# Minibinder design against a CENP-V/GFA domain-containing protein

The target is a CENP-V/GFA domain-containing protein, or possibly one domain of it.

Target sequence: MVPEGETVEGGCLCGAIRYKLTGPTLYCTQCCCIDCQKATGTGHTTIIGIHRDQLDVAGSPKIYTTHGDTGGRVNRHFCGECGGRLYTSGDLPGPIVMVQAGSLDDPNVVTPSTVIYTKDATQWDRFDPALPAFPAMGKRSPEAQAALDEIKRRPVTTAVM

Starting binder sequence: GSSATRYLRFLLKTLDELEEVRDEYKKNNDDDDDEDFEYEFEQHQMVLMEAIADVYKEAKKEQ

A model of the two together, with the target as the first chain:
């Protein structure tokens, strides 16, 4: 994960689009949904969730917009010169943009912690079996819910923050 | 112990912002039975909640 105050760079294949990503990152997940497969030409994509204010883009990506199941926009930003996929924004993610981890200059600065939409995963695509994996419309993990419940019961820790 | 604790606060603030998106959608739509919206929205929450749980484990170690 990219820590607070650290800046990493990425861009498309040809260099026409460059960006700076400043931590902290929110999450890193592997998404197997059919739209992600078609958008990238791979069995899944790997996305880094960050707050939109933490991404500074130089150049002018093209945008391909679709509507999700709810009618909310999904905006996929890519390089019009080389086709390199850069990041996704949309109505439902709100303040969160999802950066393509493969567009980082050094993708090893992040590590996926979850796999989602596994109901669409191809038979030839393989993932670390230790990663929590969710079919699509998954329930929250019991561990995540327990952590949130504990945080609410200990407001001194939250208030000090 | 400020780095993991500060990061946890940032994640919790982001979760609050994401909840505001849900609230705004509900105000602008009269469909009380929109299960597809609730399920799709929950996927964005879930990945963030998993990250919060991981950071909370680290923040507890700093105490």
């Amino acid at each position: 994960m990219v820590p607070e105050g650290e800046t990493v760079e990425g861009g498309c294949l040809c260099g026409a689009i460059r960006y700076k990503l400043t931590g902290p990152t929110l999450y890193c997940t592997q998404c197997c949904c059919i739209d992600c497969q078609k958008a990238t030409g791979t069995g899944h994509t790997t996305i880094i969730g960050i707050h939109r204010d933490q991404l500074d883009v130089a150049g002018s990506p093209k945008i391909y917009t679709t509507h999700g199941d709810t009618g909310g926009r999904v905006n996929r930003h890519f390089c019009g010169e080389c086709g390199g996929r850069l990041y996704t924004s949309g109505d439902l993610p709100g303040p969160i943009v999802m950066v393509q981890a493969g567009s980082l200059d050094d993708p090893n600065v992040v590590t996926p912690s979850t796999v989602i939409y596994t109901k669409d995963a191809t038979q030839w695509d393989r993932f670390d079996p230790a990663l929590p994996a969710f079919p699509a419309m998954g329930k929250r993990s019991p561990e995540a819910q327990a952590a949130l419940d504990e945080i609410k019961r200990r407001p001194v820790t939250t208030a000090v923050m | 112990g400020s780095s993991a604790t500060r990061y946890l606060r940032f994640l919790l603030k982001t979760l609050d912002e994401l909840e505001e998106v849900r609230d705004e959608y509900k105000k602008n739509n009269d469909d009380d039975d929109d299960e597809d919206f609730e399920y799709e929205f929950e996927q964005h929450q879930m990945v963030l909640m998993e990250a919060i749980a991981d950071v909370y484990k680290e923040a507890k170690k700093e105490q």

All structures and binding outcomes below are computed predictions rather than measurements.

## Trial 1: M49→V

M49→V, in the binder's second helix, is predicted to improve binding over the starting design. Methionine lies against target R140 and L148, and valine keeps both while adding A144. A compact, less flexible side chain may fit more neatly against this target helix. The mutant becomes the baseline.

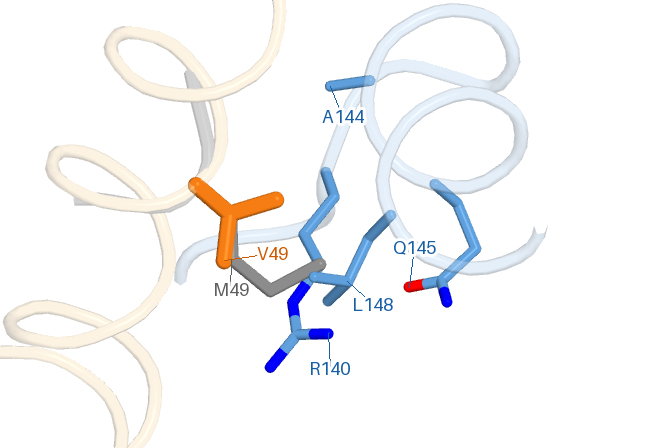
M49→V beside target R140, A144 and L148, with the old side chain in gray, the new one in orange and target residues in blue. Each close-up shows one of several predicted models, with close polar atoms joined by dashes; the text goes by what most predictions agree on, which may be fewer bonds.

## Trial 2: Y7→H

Predicted binding is about the same with Y7→H, in the binder's first helix. Histidine gives up tyrosine's packing with target T25 but still touches P24 and hydrogen-bonds to the T25 backbone. The smaller polar ring appears to do the same job. The baseline keeps Y7.

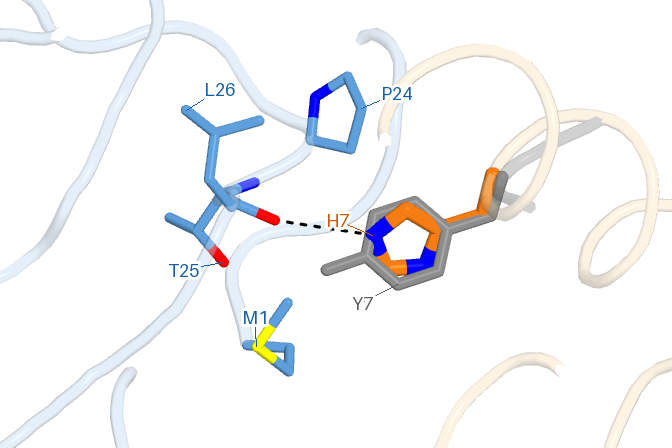
Y7→H near target P24, T25 and L26.

## Trial 3: V21→N

The first-helix mutation V21→N is computed to be favorable. Valine rests against L92 and G94 in a target loop. Asparagine hydrogen-bonds to the backbone of D91 and L92 and lies against G94 and P95. Loops often leave backbone groups exposed, and an amide can pair with them where valine cannot, which plausibly explains the gain. N21 joins the baseline.

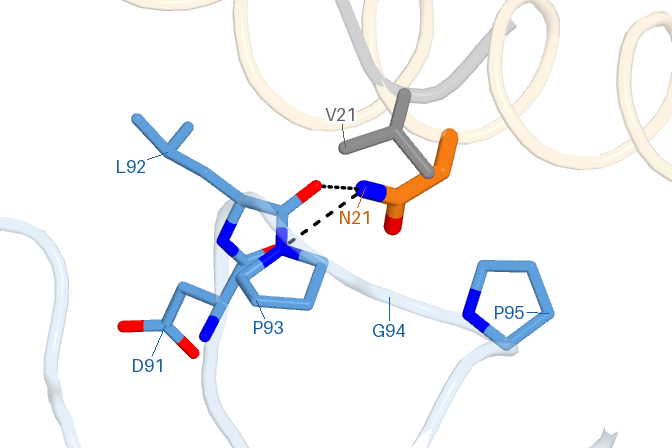
V21→N beside the target loop from D91 to P95.

## Trial 4: L11→I

L11→I, in the first helix, is predicted to diminish binding sharply. Leucine sits against target L26, which isoleucine only grazes. Binder T14 also loses L26, and binder N21 loses its hydrogen bond to the target's L92 backbone. The two side chains are equal in size, so isoleucine's branching nearer the backbone probably spoils the fit and shifts the helix. L11 stays.

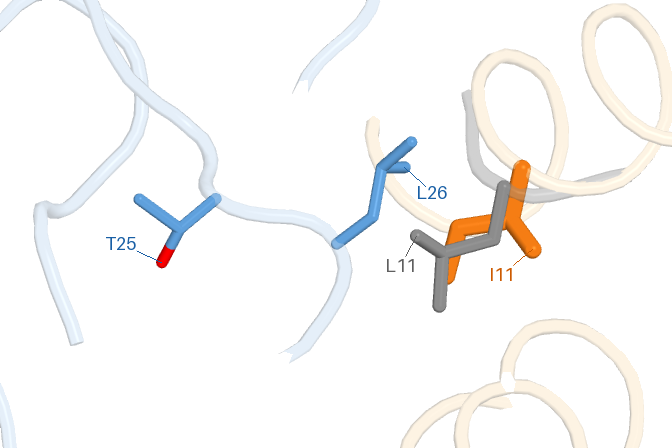
L11→I next to target T25 and L26.

## Trial 5: Y25→F and V47→Y

Together, Y25→F in the first helix and V47→Y in the second are predicted to impair binding. Phenylalanine stays against target D91 and L92 but, lacking a hydroxyl, merely touches G72 where tyrosine hydrogen-bonds to its backbone. At binder position 47, tyrosine keeps target Y27 and T29 but loses I116. Binder L11 and T14 also separate from target L26. Either mutation could be responsible, and neither is kept.

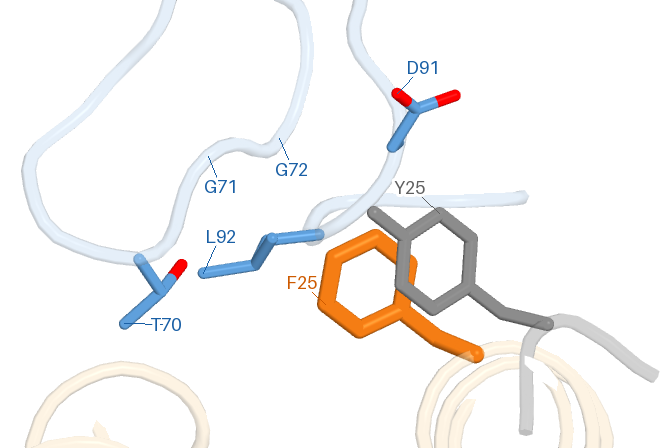
Y25→F near target G72, D91 and L92.

## Trial 6: E50→A

In the second helix, E50→A is computed to be strongly unfavorable. Glutamate lies along target F134 and hydrogen-bonds to both the side chain and backbone of S141. Alanine does none of this and only brushes A144. Because bulk and hydrogen bonds disappear together, this trial alone cannot say which matters more. The baseline retains E50.

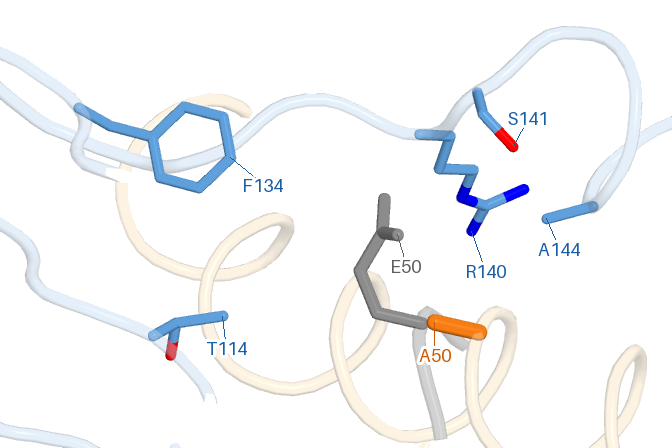
E50→A among target T114, F134, S141 and A144.

## Trial 7: A51→L

A large drop in predicted binding follows A51→L, also in the second helix. Alanine makes only light contact with target L26 and Y27. Leucine does engage L26, but binder F10, L11 and T14 all lose it. The larger side chain seems to crowd the first helix off this part of the target, so the space beside an alanine need not be worth filling. A51 stays.

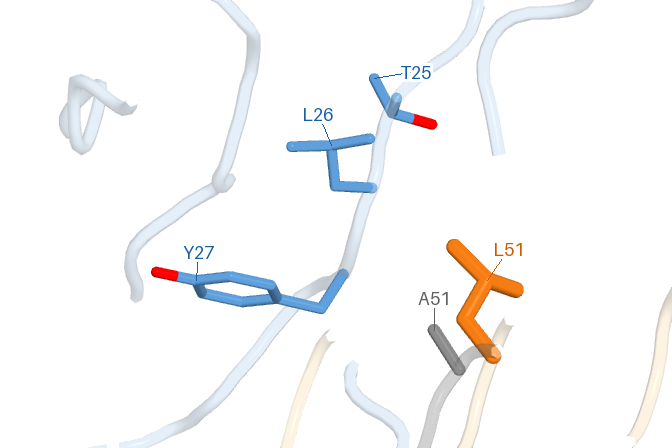
A51→L beside target T25, L26 and Y27.

## Trial 8: L48→N

L48→N, in the second helix, is predicted to impair binding severely. Leucine covers target L26 and Y27, while asparagine makes only glancing contact with them and S113. Binder L11, T14 and L18 also lose their respective contacts with target L26, I96 and P93. An amide probably suits this nonpolar patch poorly, since it sheds water without finding a hydrogen-bond partner. The mutation is dropped.

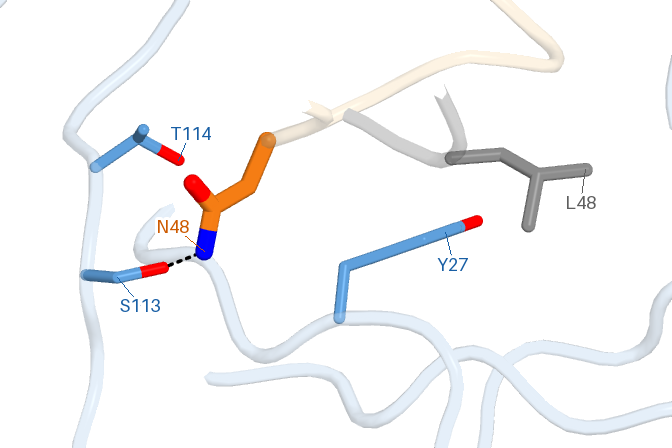
L48→N near target Y27, S113 and T114, with the old binder laid onto the new pose.

## Trial 9: D32→Y

D32→Y, in the loop between the binder's helices, is predicted to boost binding. Aspartate has no stable partner on the target, whereas tyrosine reaches T70. Elsewhere, binder E42 forms a salt bridge with target R140, and binder Y56 meets target M161. The ring may help anchor the loop, and removing a negative charge near target D69 could also contribute. Y32 is carried forward.

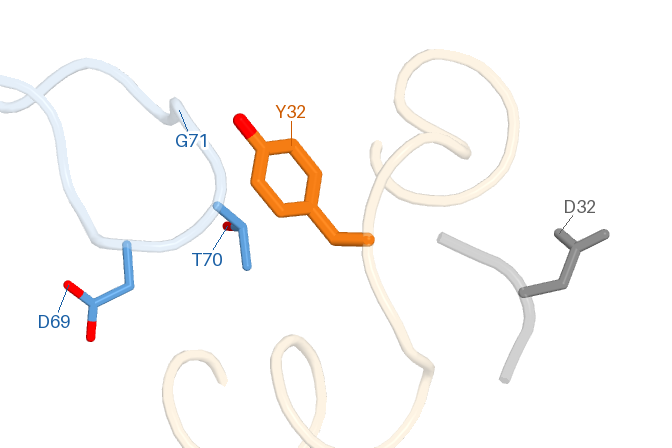
D32→Y near target D69, T70 and G71, with the old binder laid onto the new pose.

## Trial 10: Q43→Y

The second-helix mutation Q43→Y is computed to be highly unfavorable. Glutamine touches and hydrogen-bonds to target Y117. Tyrosine instead hydrogen-bonds to T29 and contacts I116 and M137. Meanwhile, binder L11 loses target L26, and binder E40 loses its hydrogen bond to the target's T70 backbone. The ring may gain its local contacts by displacing the rest of the binder. Q43 remains.

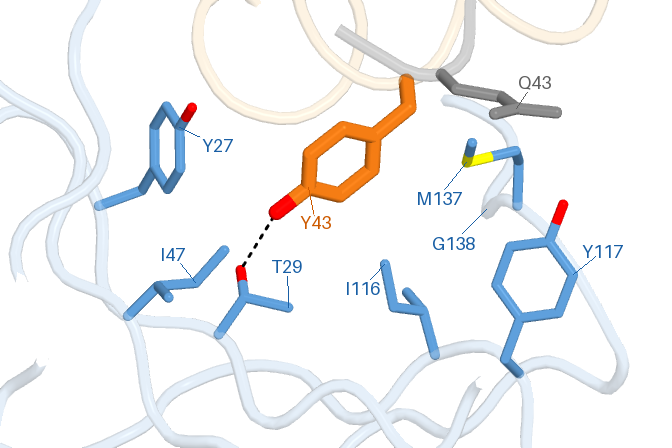
Q43→Y among target T29, I116, Y117 and M137.

## Trial 11: Y7→H and H44→Y

Combining Y7→H in the first helix with H44→Y in the second is predicted to improve binding. H7 preserves the contact with target P24 and the hydrogen bond to the T25 backbone. Y44 keeps histidine's contacts with target L92 and P93 and extends to M98. Since Y7→H alone makes little difference in trial 2, the gain probably comes from Y44, whose larger ring covers more of this nonpolar patch. Both mutations enter the baseline.

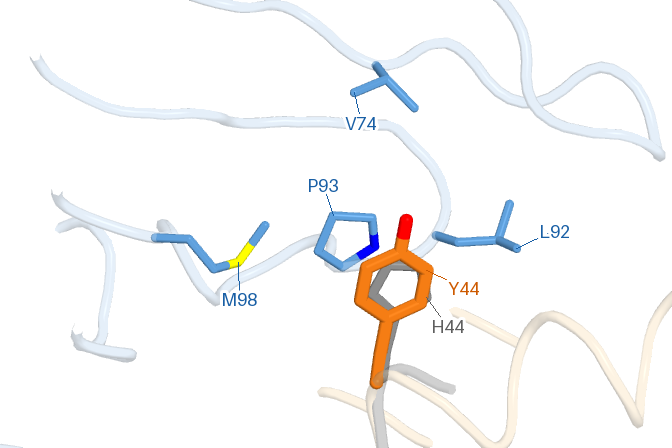
H44→Y beside target L92, P93 and M98.

## Trial 12: E50→I

E50→I, in the second helix, is computed to be roughly neutral. Isoleucine forfeits glutamate's hydrogen bonds to target S141 but keeps its contacts with T114 and F134. Read alongside E50→A, this suggests that the position needs enough bulk to reach those residues, and that nonpolar contact can stand in for the hydrogen bonds. With no clear gain, E50 stays.

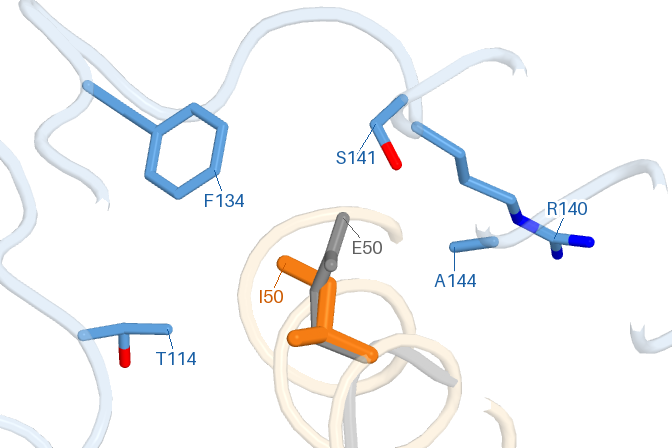
E50→I among target T114, F134 and S141.

## Trial 13: Y39→V

Replacing a second-helix tyrosine, Y39→V leaves predicted binding essentially unchanged. Tyrosine touches target M137 and hydrogen-bonds to its backbone, while valine keeps only the nonpolar contact. That hydrogen bond appears dispensable, perhaps because water can satisfy the loop backbone equally well. The baseline keeps Y39.

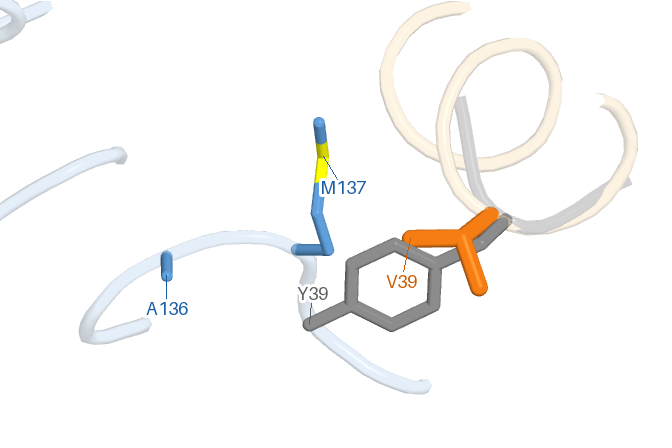
Y39→V next to target A136 and M137.

## Trial 14: K60→E

The charge reversal K60→E, near the end of the second helix, has little predicted effect on binding. Lysine only skims target E150. Glutamate forms a salt bridge with target R154 but also sits close to the like charge of E150, so attraction and repulsion may cancel. K60 is retained.

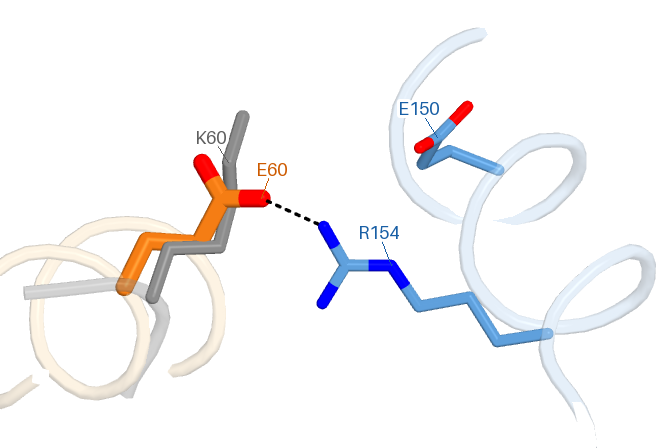
K60→E near target E150 and R154.

## Trial 15: Y44→R

Y44→R, in the second helix, is predicted to diminish binding. Arginine still touches target L92 and P93 but loses M98, and binder E40 loses its contact with target G68 and its hydrogen bond to the D69 backbone. Like histidine, arginine misses M98, which supports the inference that tyrosine's reach matters. Its charge is probably also a poor match for these nonpolar neighbors. Y44 stays.

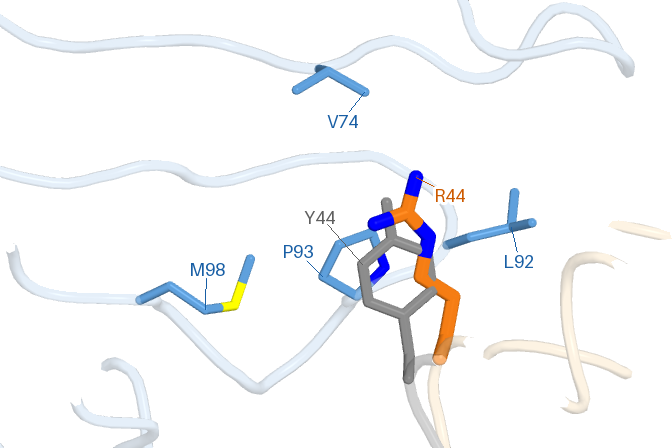
Y44→R beside target L92, P93 and M98.

## Trial 16: A53→S

The second-helix mutation A53→S is computed to be about neutral. Both residues rest against target A144, and serine's hydroxyl gains no hydrogen bond to the target. Either small side chain seems to fit where these helices meet. The baseline keeps A53.

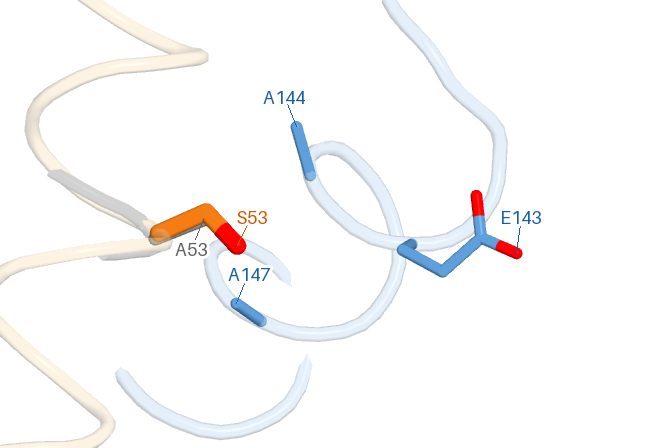
A53→S near target E143, A144 and A147.

## Trial 17: F10→N

In the first helix, F10→N is predicted to impair binding. The phenylalanine ring spans target P24, L26 and Q54, but asparagine reaches only P24. Binder L18 also loses target I96. A short polar side chain likely leaves too much of the L26 patch uncovered. F10 is retained.

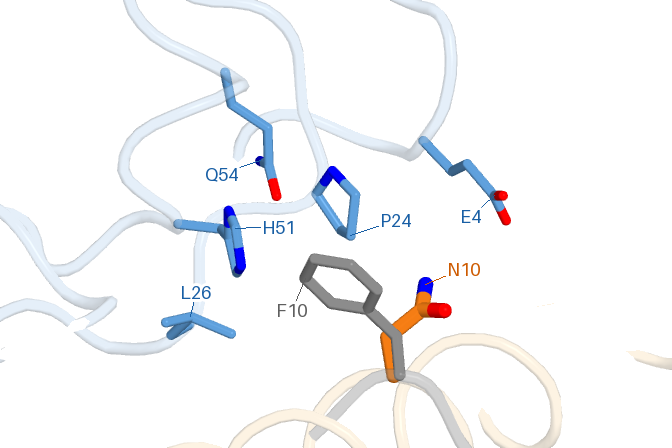
F10→N among target P24, L26 and Q54.

## Trial 18: L15→K

Predicted binding holds roughly steady with L15→K, in the first helix. Lysine maintains leucine's contact with target L148, presumably through the nonpolar stretch of its side chain, with its charged tip free to face water. Binder Q45 loses a hydrogen bond to target R140 at no evident cost. The baseline keeps L15.

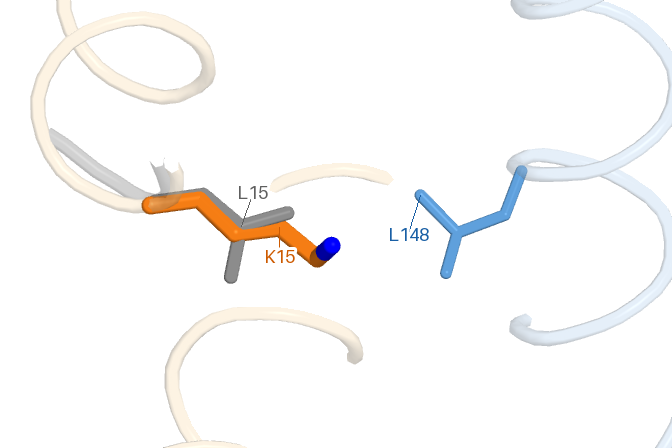
L15→K next to target L148.

## The final design

The best design is the baseline from trial 11, carrying Y7→H, V21→N, D32→Y, H44→Y and M49→V. It is predicted to bind far better than the starting design, and its interface is modelled with confidence.

Final binder sequence: GSSATRHLRFLLKTLDELEENRDEYKKNNDDYDDEDFEYEFEQYQMVLVEAIADVYKEAKKEQ

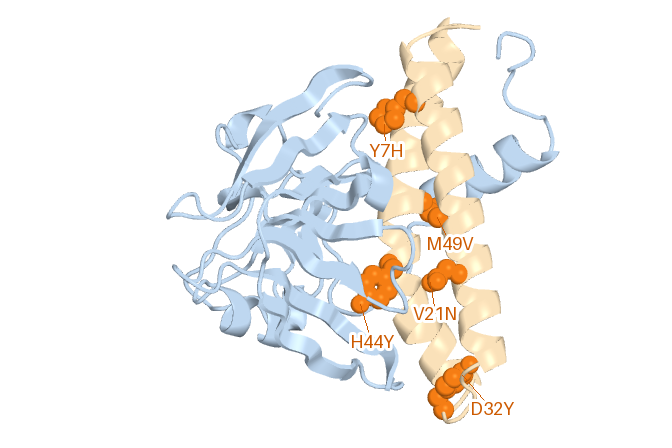
The final complex, with the target in pale blue, the binder in pale orange and side chains that differ from the start as orange spheres.

## What this target wants from a binder

The predictions favor close nonpolar coverage of target L26 and Y27 by both binder helices. That means a large hydrophobic residue at binder position 10, leucines at 11 and 48, and a small residue at 51. Most unfavorable trials lose a contact with target L26, even when the mutation lies elsewhere.

The target loop from D91 to P95 appears to reward two kinds of chemistry: an amide at binder position 21 for its backbone, and a tyrosine at 44 that covers L92 and P93 and reaches M98. A tyrosine at binder position 32 extends the interface to target T70. On the second helix, the predictions favor compact valine at 49, against target A144 and L148, and enough bulk at 50 to reach target T114 and F134, whether glutamate or isoleucine. Binder Y25 and V47 are best kept until they are tested separately.

Binder positions 7, 15, 39, 53 and 60 tolerate the substitutions tried and may offer room to tune solubility or charge. The predictions argue against isoleucine at 11, short polar residues at 10 or 48, arginine at 44 and alanine at 50. They also disfavor tyrosine at 43 and leucine at 51, where new local contacts come with losses across the wider interface.